Student: What is the target?

Tutor: It is an NADP-dependent 3-hydroxyisobutyrate dehydrogenase-like protein from Actinomycetes. The site spans several helices and neighboring loops, mixing hydrophobic and charged side chains.

Student: Here is the target sequence: MVGGDDRTYARVEPILRVLGKPTHIGANGQGLALKLAINISLAVQMLALSEGLLLADRSGVDRKLALQVMTESAIGSPMLKARAPLVLQLPDEAWFEIRLMQKDVDLALDLGRSLGVPLPSTISADEVLAVARTLGFARRDIAAFFAVLDQLTSDR

And here is the starting design, a 91-residue minibinder: MKKYDPEVVARILERAKKILERIYSGPVSEEELEEIVEEIEELIEEHGKNDPNGGVLEDLAEAYGLESPGYVAFFLNEMINYLEQRLEDSS

This is the structural model for those sequences.
Amino acid sequence: MVGGDDRTYARVEPILRVLGKPTHIGANGQGLALKLAINISLAVQMLALSEGLLLADRSGVDRKLALQVMTESAIGSPMLKARAPLVLQLPDEAWFEIRLMQKDVDLALDLGRSLGVPLPSTISADEVLAVARTLGFARRDIAAFFAVLDQLTSDR
Amino acid sequence: MKKYDPEVVARILERAKKILERIYSGPVSEEELEEIVEEIEELIEEHGKNDPNGGVLEDLAEAYGLESPGYVAFFLNEMINYLEQRLEDSS
């Protein structure tokens, strides 16, 4: 019942020292963990949207229609709806850069290893973020997942 | 001299973090939410006077809205991510 909480505290302490330094382990350590949890969900959701959109696009569905249906349906979210315009037209100034999301994803993967929490979708997102950087998207918004996948598909 | 003052960005970032901590600490009444939203709008305005790229925070607020503690908390998460990005760019 509460045994998992005891093991959680024991496993979290070492990784929190890596994340925030020993002076931050207390309240700041839990705040950082929540930020990482939110941001990996953001990354995975944006990647999932981008994969589905590209699949629909390459199957002959109008990409504006596909994006609208996906973001406004029950599988959408307020975040996906808000970021949908950025997918089709990347902004000059990123709301959240790929390189900075990758930093958070790497930290989340480290924390997951320390706690024994499996993060398979986060691992997949990390791989796409790494590819995005090699393709020159490091300072573009995370909405660029679609453009990254589209470029990889075009390059065959 | 500089395009923007990074000390102003850092101060706004720390205030945004404190507001988010308050939201996470317990329920927020309608009156408290109104005070929080007013403070956030002041921070966005102050950032815009300091930073030529200040329109991004206005875009974020318009995109997510500030109508409930949950929406405000997520907006603050995005605001914090963006301000941290601006601080890295200033170094």
């Amino acid at each position: 019942m509460v045994g998992g909480d005891d093991r959680t505290y024991a496993r979290v302490e070492p990784i929190l020292r890596v994340l925030g330094k020993p002076t931050h382990i207390g309240a700041n350590g839990q705040g950082l963990a929540l930020k990482l949890a939110i941001n990996i969900s953001l990354a995975v959701q944006m990647l999932a949207l981008s994969e589905g959109l590209l699949l629909a696009d390459r199957s002959g569905v109008d990409r504006k229609l596909a994006l609208q249906v996906m973001t406004e349906s029950a599988i959408g979210s307020p975040m996906l709806k808000a970021r949908a315009p950025l997918v089709l037209q990347l902004p000059d100034e990123a709301w959240f850069e790929i390189r900075l999301m990758q930093k958070d994803v790497d930290l989340a993967l480290d924390l997951g290893r320390s706690l024994g929490v499996p993060l398979p979708s986060t691992i997949s997102a990390d791989e796409v973020l790494a590819v995005a950087r090699t393709l020159g998207f490091a300072r573009r918004d995370i909405a660029a997942f679609f453009a990254v996948l589209d470029q990889l598909t075009s390059d065959r | 001299m500089k395009k923007y003052d990074p000390e102003v960005v850092a101060r706004i970032l720390e205030r945004a973090k404190k507001i988010l901590e308050r939201i996470y600490s317990g329920p927020v009444s309608e009156e408290e939410l109104e005070e929080i939203v007013e403070e956030i709008e002041e921070l966005i305005e102050e950032h815009g006077k300091n930073d030529p790229n200040g329109g991004v925070l206005e875009d974020l607020a318009e995109a997510y809205g500030l109508e409930s503690p949950g929406y405000v908390a997520f907006f603050l998460n995005e605001m914090i991510n963006y301000l941290e990005q601006r601080l890295e760019d200033s170094s």

How do they fit together?

Tutor: The structures and outcomes here are all computed predictions, not measurements. Binder helix 1 touches target L34, and helix 3 lies against target M79, A82 and W95. Helix 4 supplies most polar contacts, reaching target K35, N39, R83, E93, R99 and others. Each round mutates the baseline, the best binder so far.

Student: What happens with N77S and D89G, both in helix 4?

Tutor: They give a predicted loss. Binder N77 hydrogen-bonds to target N39, which the shorter serine only grazes. Binder D89 sits near the target's acidic E93 and E97 but forms salt bridges with R99 and R139, and glycine gives these up. Binder Y71 and Y82 also lose interactions. Either mutation could be responsible, and neither is kept.

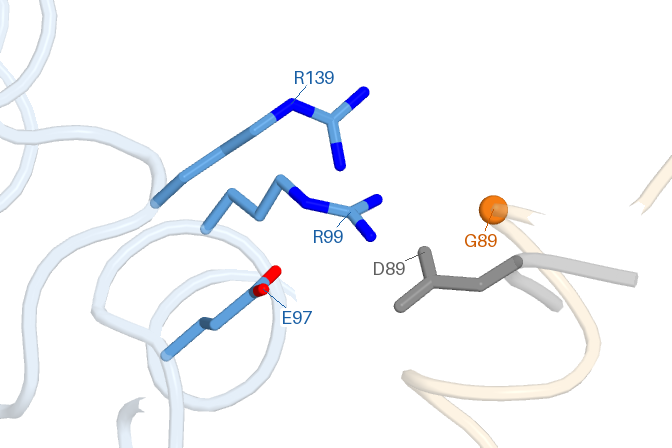
D89G beside target E97, R99 and R139, with the old side chain gray, the new one orange and target residues blue. The close-ups each come from a single predicted structure, whose polar contacts are dashed; the discussion ignores those that don't recur across predictions.

Student: What about Q85Y with E88F?

Tutor: The pair is expected to hurt badly, and no reliable binding arrangement emerges. In the baseline, binder Q85 hydrogen-bonds to the backbone of target A94 and E97, while binder E88 pairs with target R99 and K103. Aromatic rings may suit this polar patch poorly, though the blame cannot be divided here.

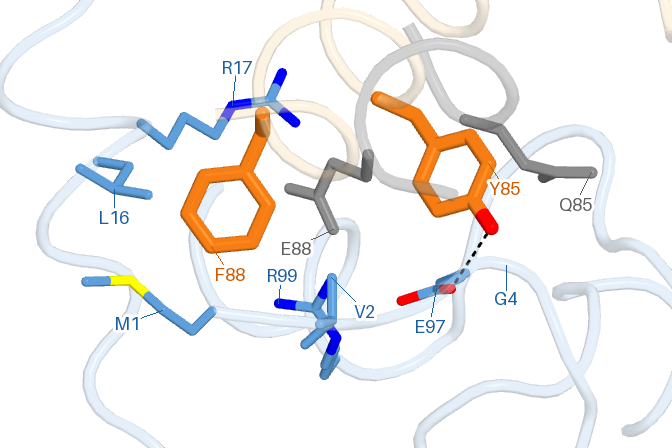
Q85Y and E88F, with target residues including E97 and R99.

Student: And Y24R, in helix 1?

Tutor: A large predicted loss follows, leaving the binder's placement uncertain. Binder Y24 rests against target L34. Since this mutation stands alone, the position clearly matters to the prediction, probably because a ring covers leucine better than a flexible, charged arginine does.

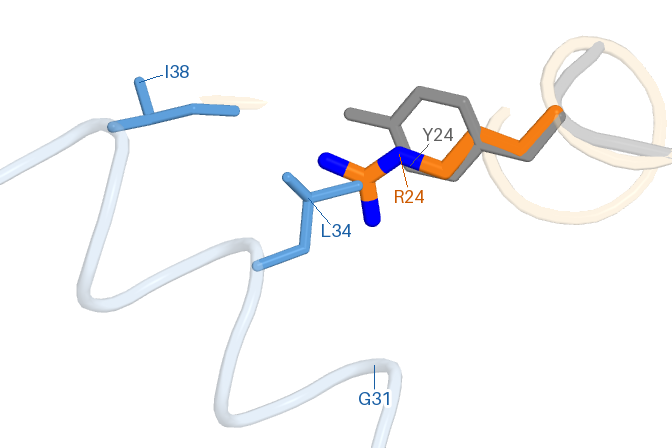
Y24R laid onto the earlier design's pose, near target G31, L34 and I38.

Student: Suppose Y24R comes with Q85S?

Tutor: That too is expected to hurt greatly, with no dependable pose. Serine is probably too short for the hydrogen bonds binder Q85 makes to the target backbone, but Y24R does comparable damage alone, so we learn little about serine. The starting design remains the baseline.

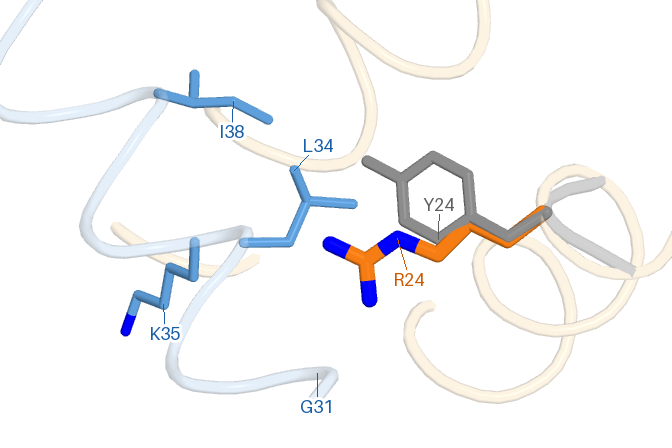
Y24R laid onto the earlier design's pose, beside target G31, L34, K35 and I38.

Student: How do L60M in helix 3 and E78D in helix 4 fare?

Tutor: They bring a predicted gain and become the baseline. Binder M60 lies against target W95, as leucine does, and binder D78 preserves the salt bridge to target R83. Meanwhile, binder F74 moves from target I38 and M79 to P78, and binder N77 loses its hydrogen bond. Flexible methionine and a shorter acid may let the helices settle better, but the contacts do not establish that or single out either mutation.

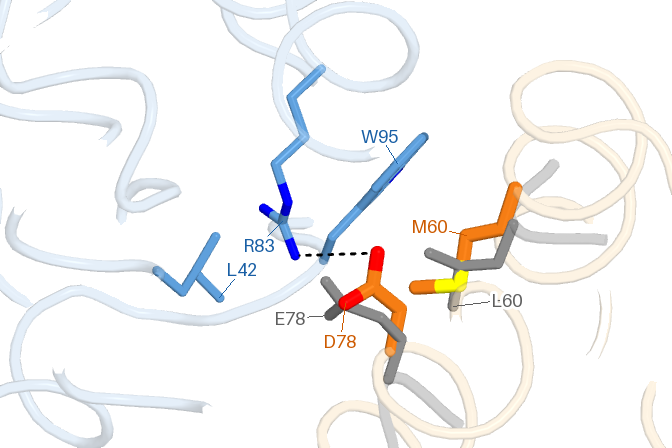
E78D and L60M, with target L42, R83 and W95.

Student: What do F74H and R86V do in helix 4?

Tutor: Together they cause a large predicted loss, and the complex cannot be modelled with confidence. Binder F74 leans on target P78, while binder R86 now only brushes target E93. Histidine puts polarity on a hydrophobic patch, and valine removes a positive charge near an acid and favors helices less. Any of these could contribute, and both mutations are dropped.

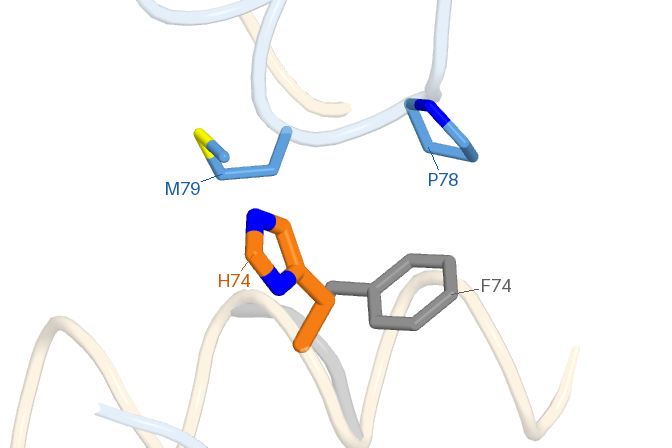
F74H laid onto the earlier design's pose, near target P78 and M79.

Student: What about Y64F in helix 3 with Y71F in helix 4?

Tutor: Expect these to hurt, so both tyrosines stay. Binder F71 still meets target P78, but binder F64 retains target A82 while losing M79. Only hydroxyl groups are removed, so these may help position the rings or suit a partly exposed edge. Which tyrosine matters is unresolved.

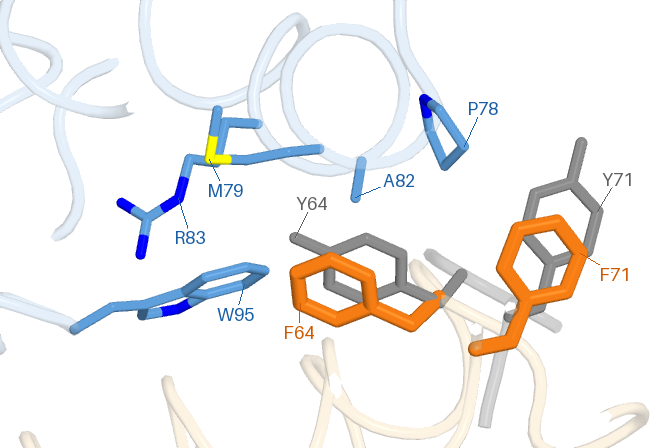
Y64F and Y71F among target P78, M79, A82, R83 and W95.

Student: And E88F on its own?

Tutor: The prediction is essentially unchanged, and the baseline stands. Here binder E88 lies against target L100, and phenylalanine touches both L100 and R99. The position seems tolerant, which casts suspicion on Q85Y in the earlier pairing, although that round had a different baseline.

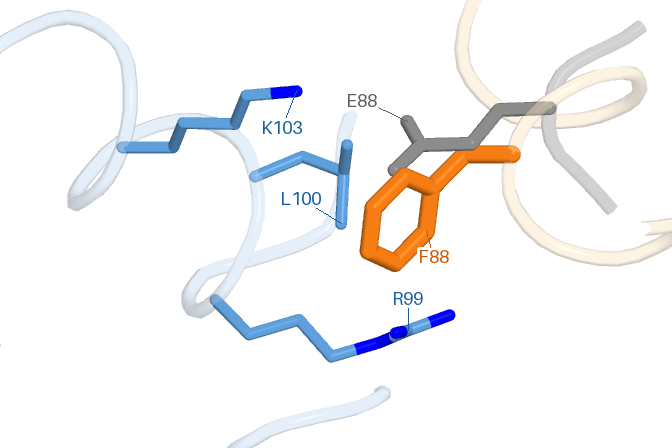
E88F beside target R99, L100 and K103.

Student: What comes of N77G and E84R, in helix 4?

Tutor: The result is a predicted loss. Binder N77 has little contact in this baseline, and glycine only skims target K35. Binder E84 forms a salt bridge with that lysine, whereas arginine brings a like charge close to it. The pose shifts, and binder R84 pairs with target D104. That new bridge apparently cannot offset the charge reversal, the helix-loosening glycine, or both. Neither is kept.

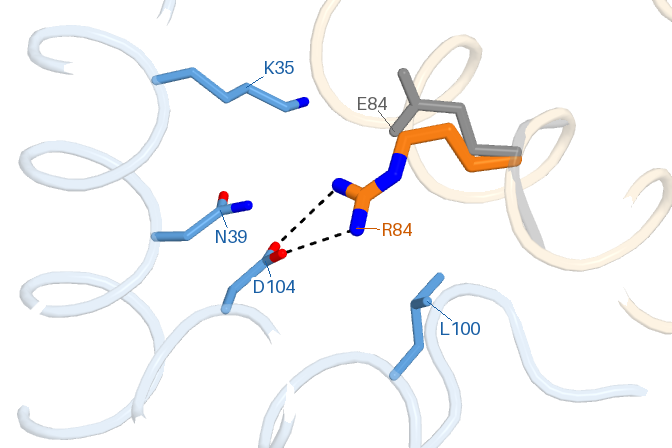
E84R with target K35, N39, L100 and D104, the old binder laid onto the new pose.

Student: What if the only mutation is E84G?

Tutor: It is expected to hurt, so glutamate stays. The salt bridge to target K35 disappears and nothing replaces it. Glycine may also weaken the helix, but both substitutions at binder position 84 fit a preference for an acid facing this lysine.

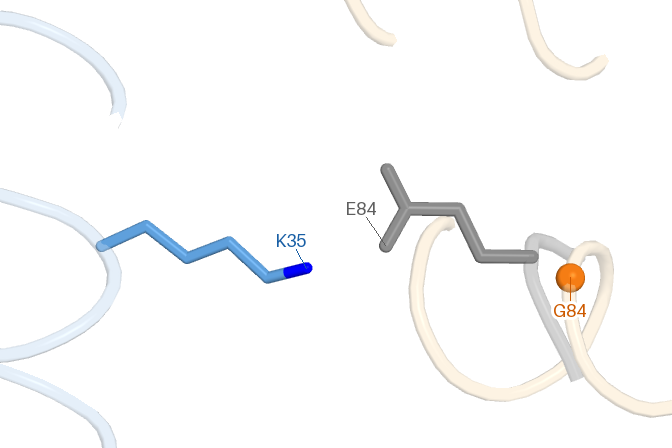
E84G beside target K35.

Student: How about M60L with N81Q, in helix 4?

Tutor: The predicted loss is large, with no trustworthy pose, and the pair is discarded. Binder M60 contacts target W95, while binder N81 hydrogen-bonds to target N39 and nestles against F96. The starting design accommodates leucine at 60, so N81Q is the likelier cause, though it is not isolated. An extra methylene could push the amide out of register.

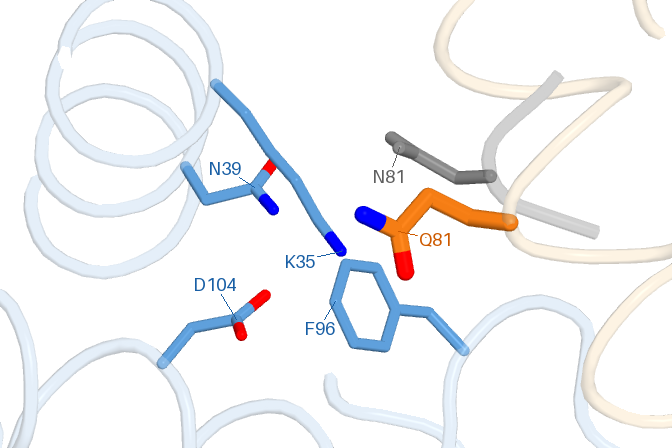
N81Q with target K35, N39, F96 and D104.

Student: And F74L?

Tutor: It makes no appreciable predicted difference and is not adopted. Binder L74 keeps the contact with target P78 and adds M79, and binder N77 regains its hydrogen bond to target N39. Evidently the ring is dispensable, and added contacts need not improve the prediction.

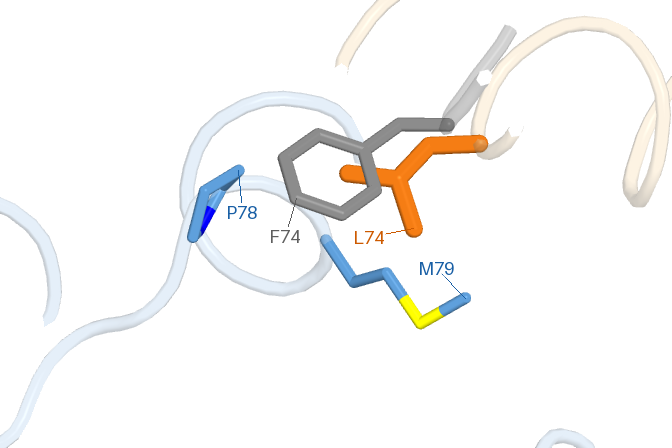
F74L beside target P78 and M79.

Student: What happens with K18F in helix 1 and R86K in helix 4?

Tutor: These are expected to help, and both join the baseline. Binder K18 has no lasting target contact, and phenylalanine only grazes target G20 and P22. Binder K86 forms a salt bridge with target E93, which arginine scarcely reaches in the preceding baseline. Elsewhere, binder N77 hydrogen-bonds to target N39, while binder N53 loses its bond to E93 and binder D51 approaches that like charge. The lysine's bridge is a plausible explanation, but neither mutation is tested alone.

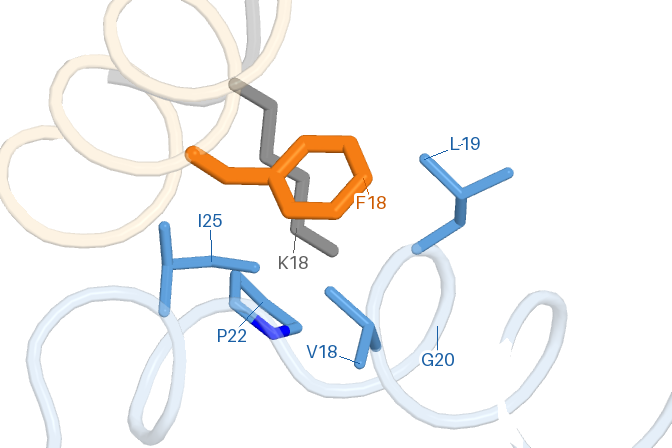
K18F near target V18, L19, G20, P22 and I25.

Student: What does F74A do?

Tutor: It yields a predicted gain and is carried forward. Unlike phenylalanine, binder A74 hardly touches target P78, but binder Y64 now settles against that proline. Binder E88 loses a salt bridge to target K103. Alanine may make room for the tyrosine while favoring the helix. That would fit leucine, still bulky, making no difference, and histidine appearing in a losing pair.

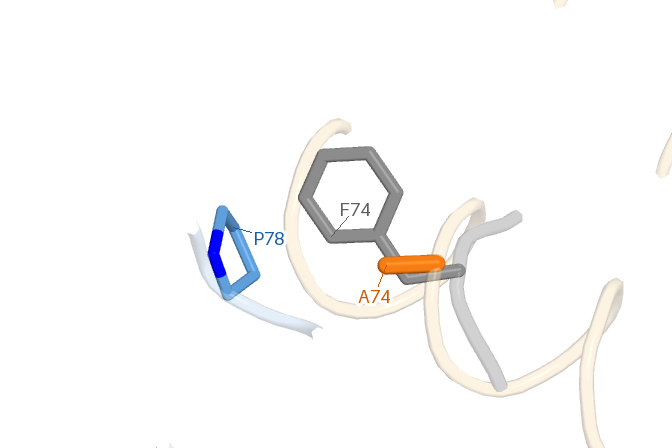
F74A beside target P78.

Student: What about M60F and D78E?

Tutor: They are expected to hurt severely and are not retained. Binder F60 still meets target W95, and binder E78 still pairs with target R83. However, the pose shifts and binder V56 loses touch with target E93. The rigid ring or longer acid may displace the helices. Since the starting design has E78, phenylalanine is the stronger suspect, without proof.

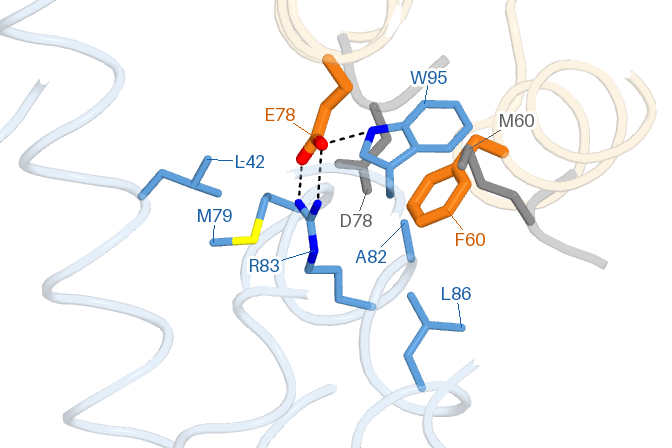
D78E and M60F with target L42, M79, A82, R83, L86 and W95.

Student: And D59N in helix 3 with Q85D?

Tutor: A large loss is predicted, so the baseline holds. Binder D59 only brushes target W95, and asparagine makes no consistent contact. Binder D85 gives up glutamine's hydrogen bonds to the target backbone and puts a negative charge near target E97, despite gaining a bridge to R99. The pose shifts, and binder E88 trades target R99 for K103. Q85D probably matters more, since aspartate cannot donate hydrogen bonds as glutamine does.

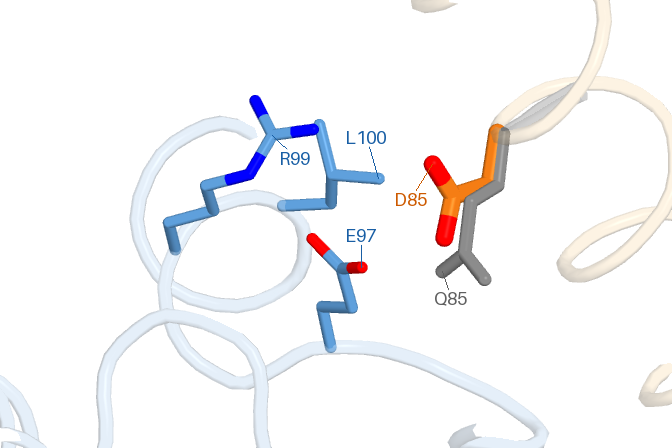
Q85D with target E97, R99 and L100, the old binder laid onto the new pose.

Student: Which design comes out best overall?

Tutor: The one carrying K18F, L60M, F74A, E78D and R86K. It shows a large predicted gain over the start, with a confidently modelled interface.

Its sequence is: MKKYDPEVVARILERAKFILERIYSGPVSEEELEEIVEEIEELIEEHGKNDPNGGVLEDMAEAYGLESPGYVAAFLNDMINYLEQKLEDSS

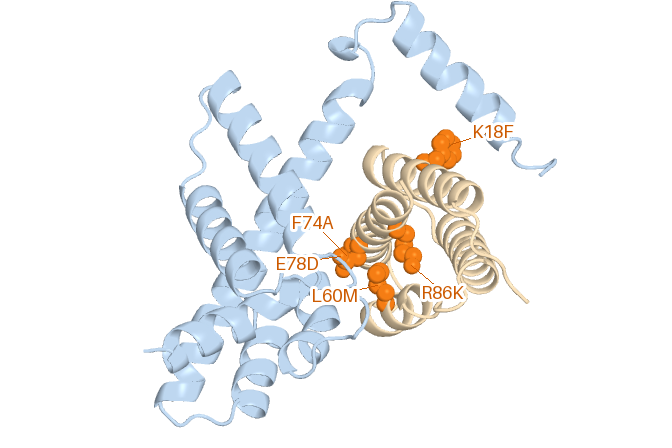
The whole final complex, target pale blue and binder pale orange, with side chains that differ from the start as orange spheres.

Student: So what does this target want from a binder?

Tutor: The predictions favor well-fitted hydrophobic contacts: binder Y24 against target L34 and I38, M60 against target W95, and Y64 and Y71 around target P78, with a small alanine at binder position 74.

Along helix 4, they favor matched charges, pairing binder D78 with target R83, E84 with K35, K86 with E93, and D89 with R99 and R139. They also favor keeping the amides, binder N81 for target N39 and Q85 for the target's loop backbone. Binder position 88 is more forgiving.

Single mutations argue against arginine at binder position 24 and glycine at 84. Paired mutations, less decisively, warn against a ring at 60, a longer amide at 81, a positive charge at 84, and replacing Q85 or D89.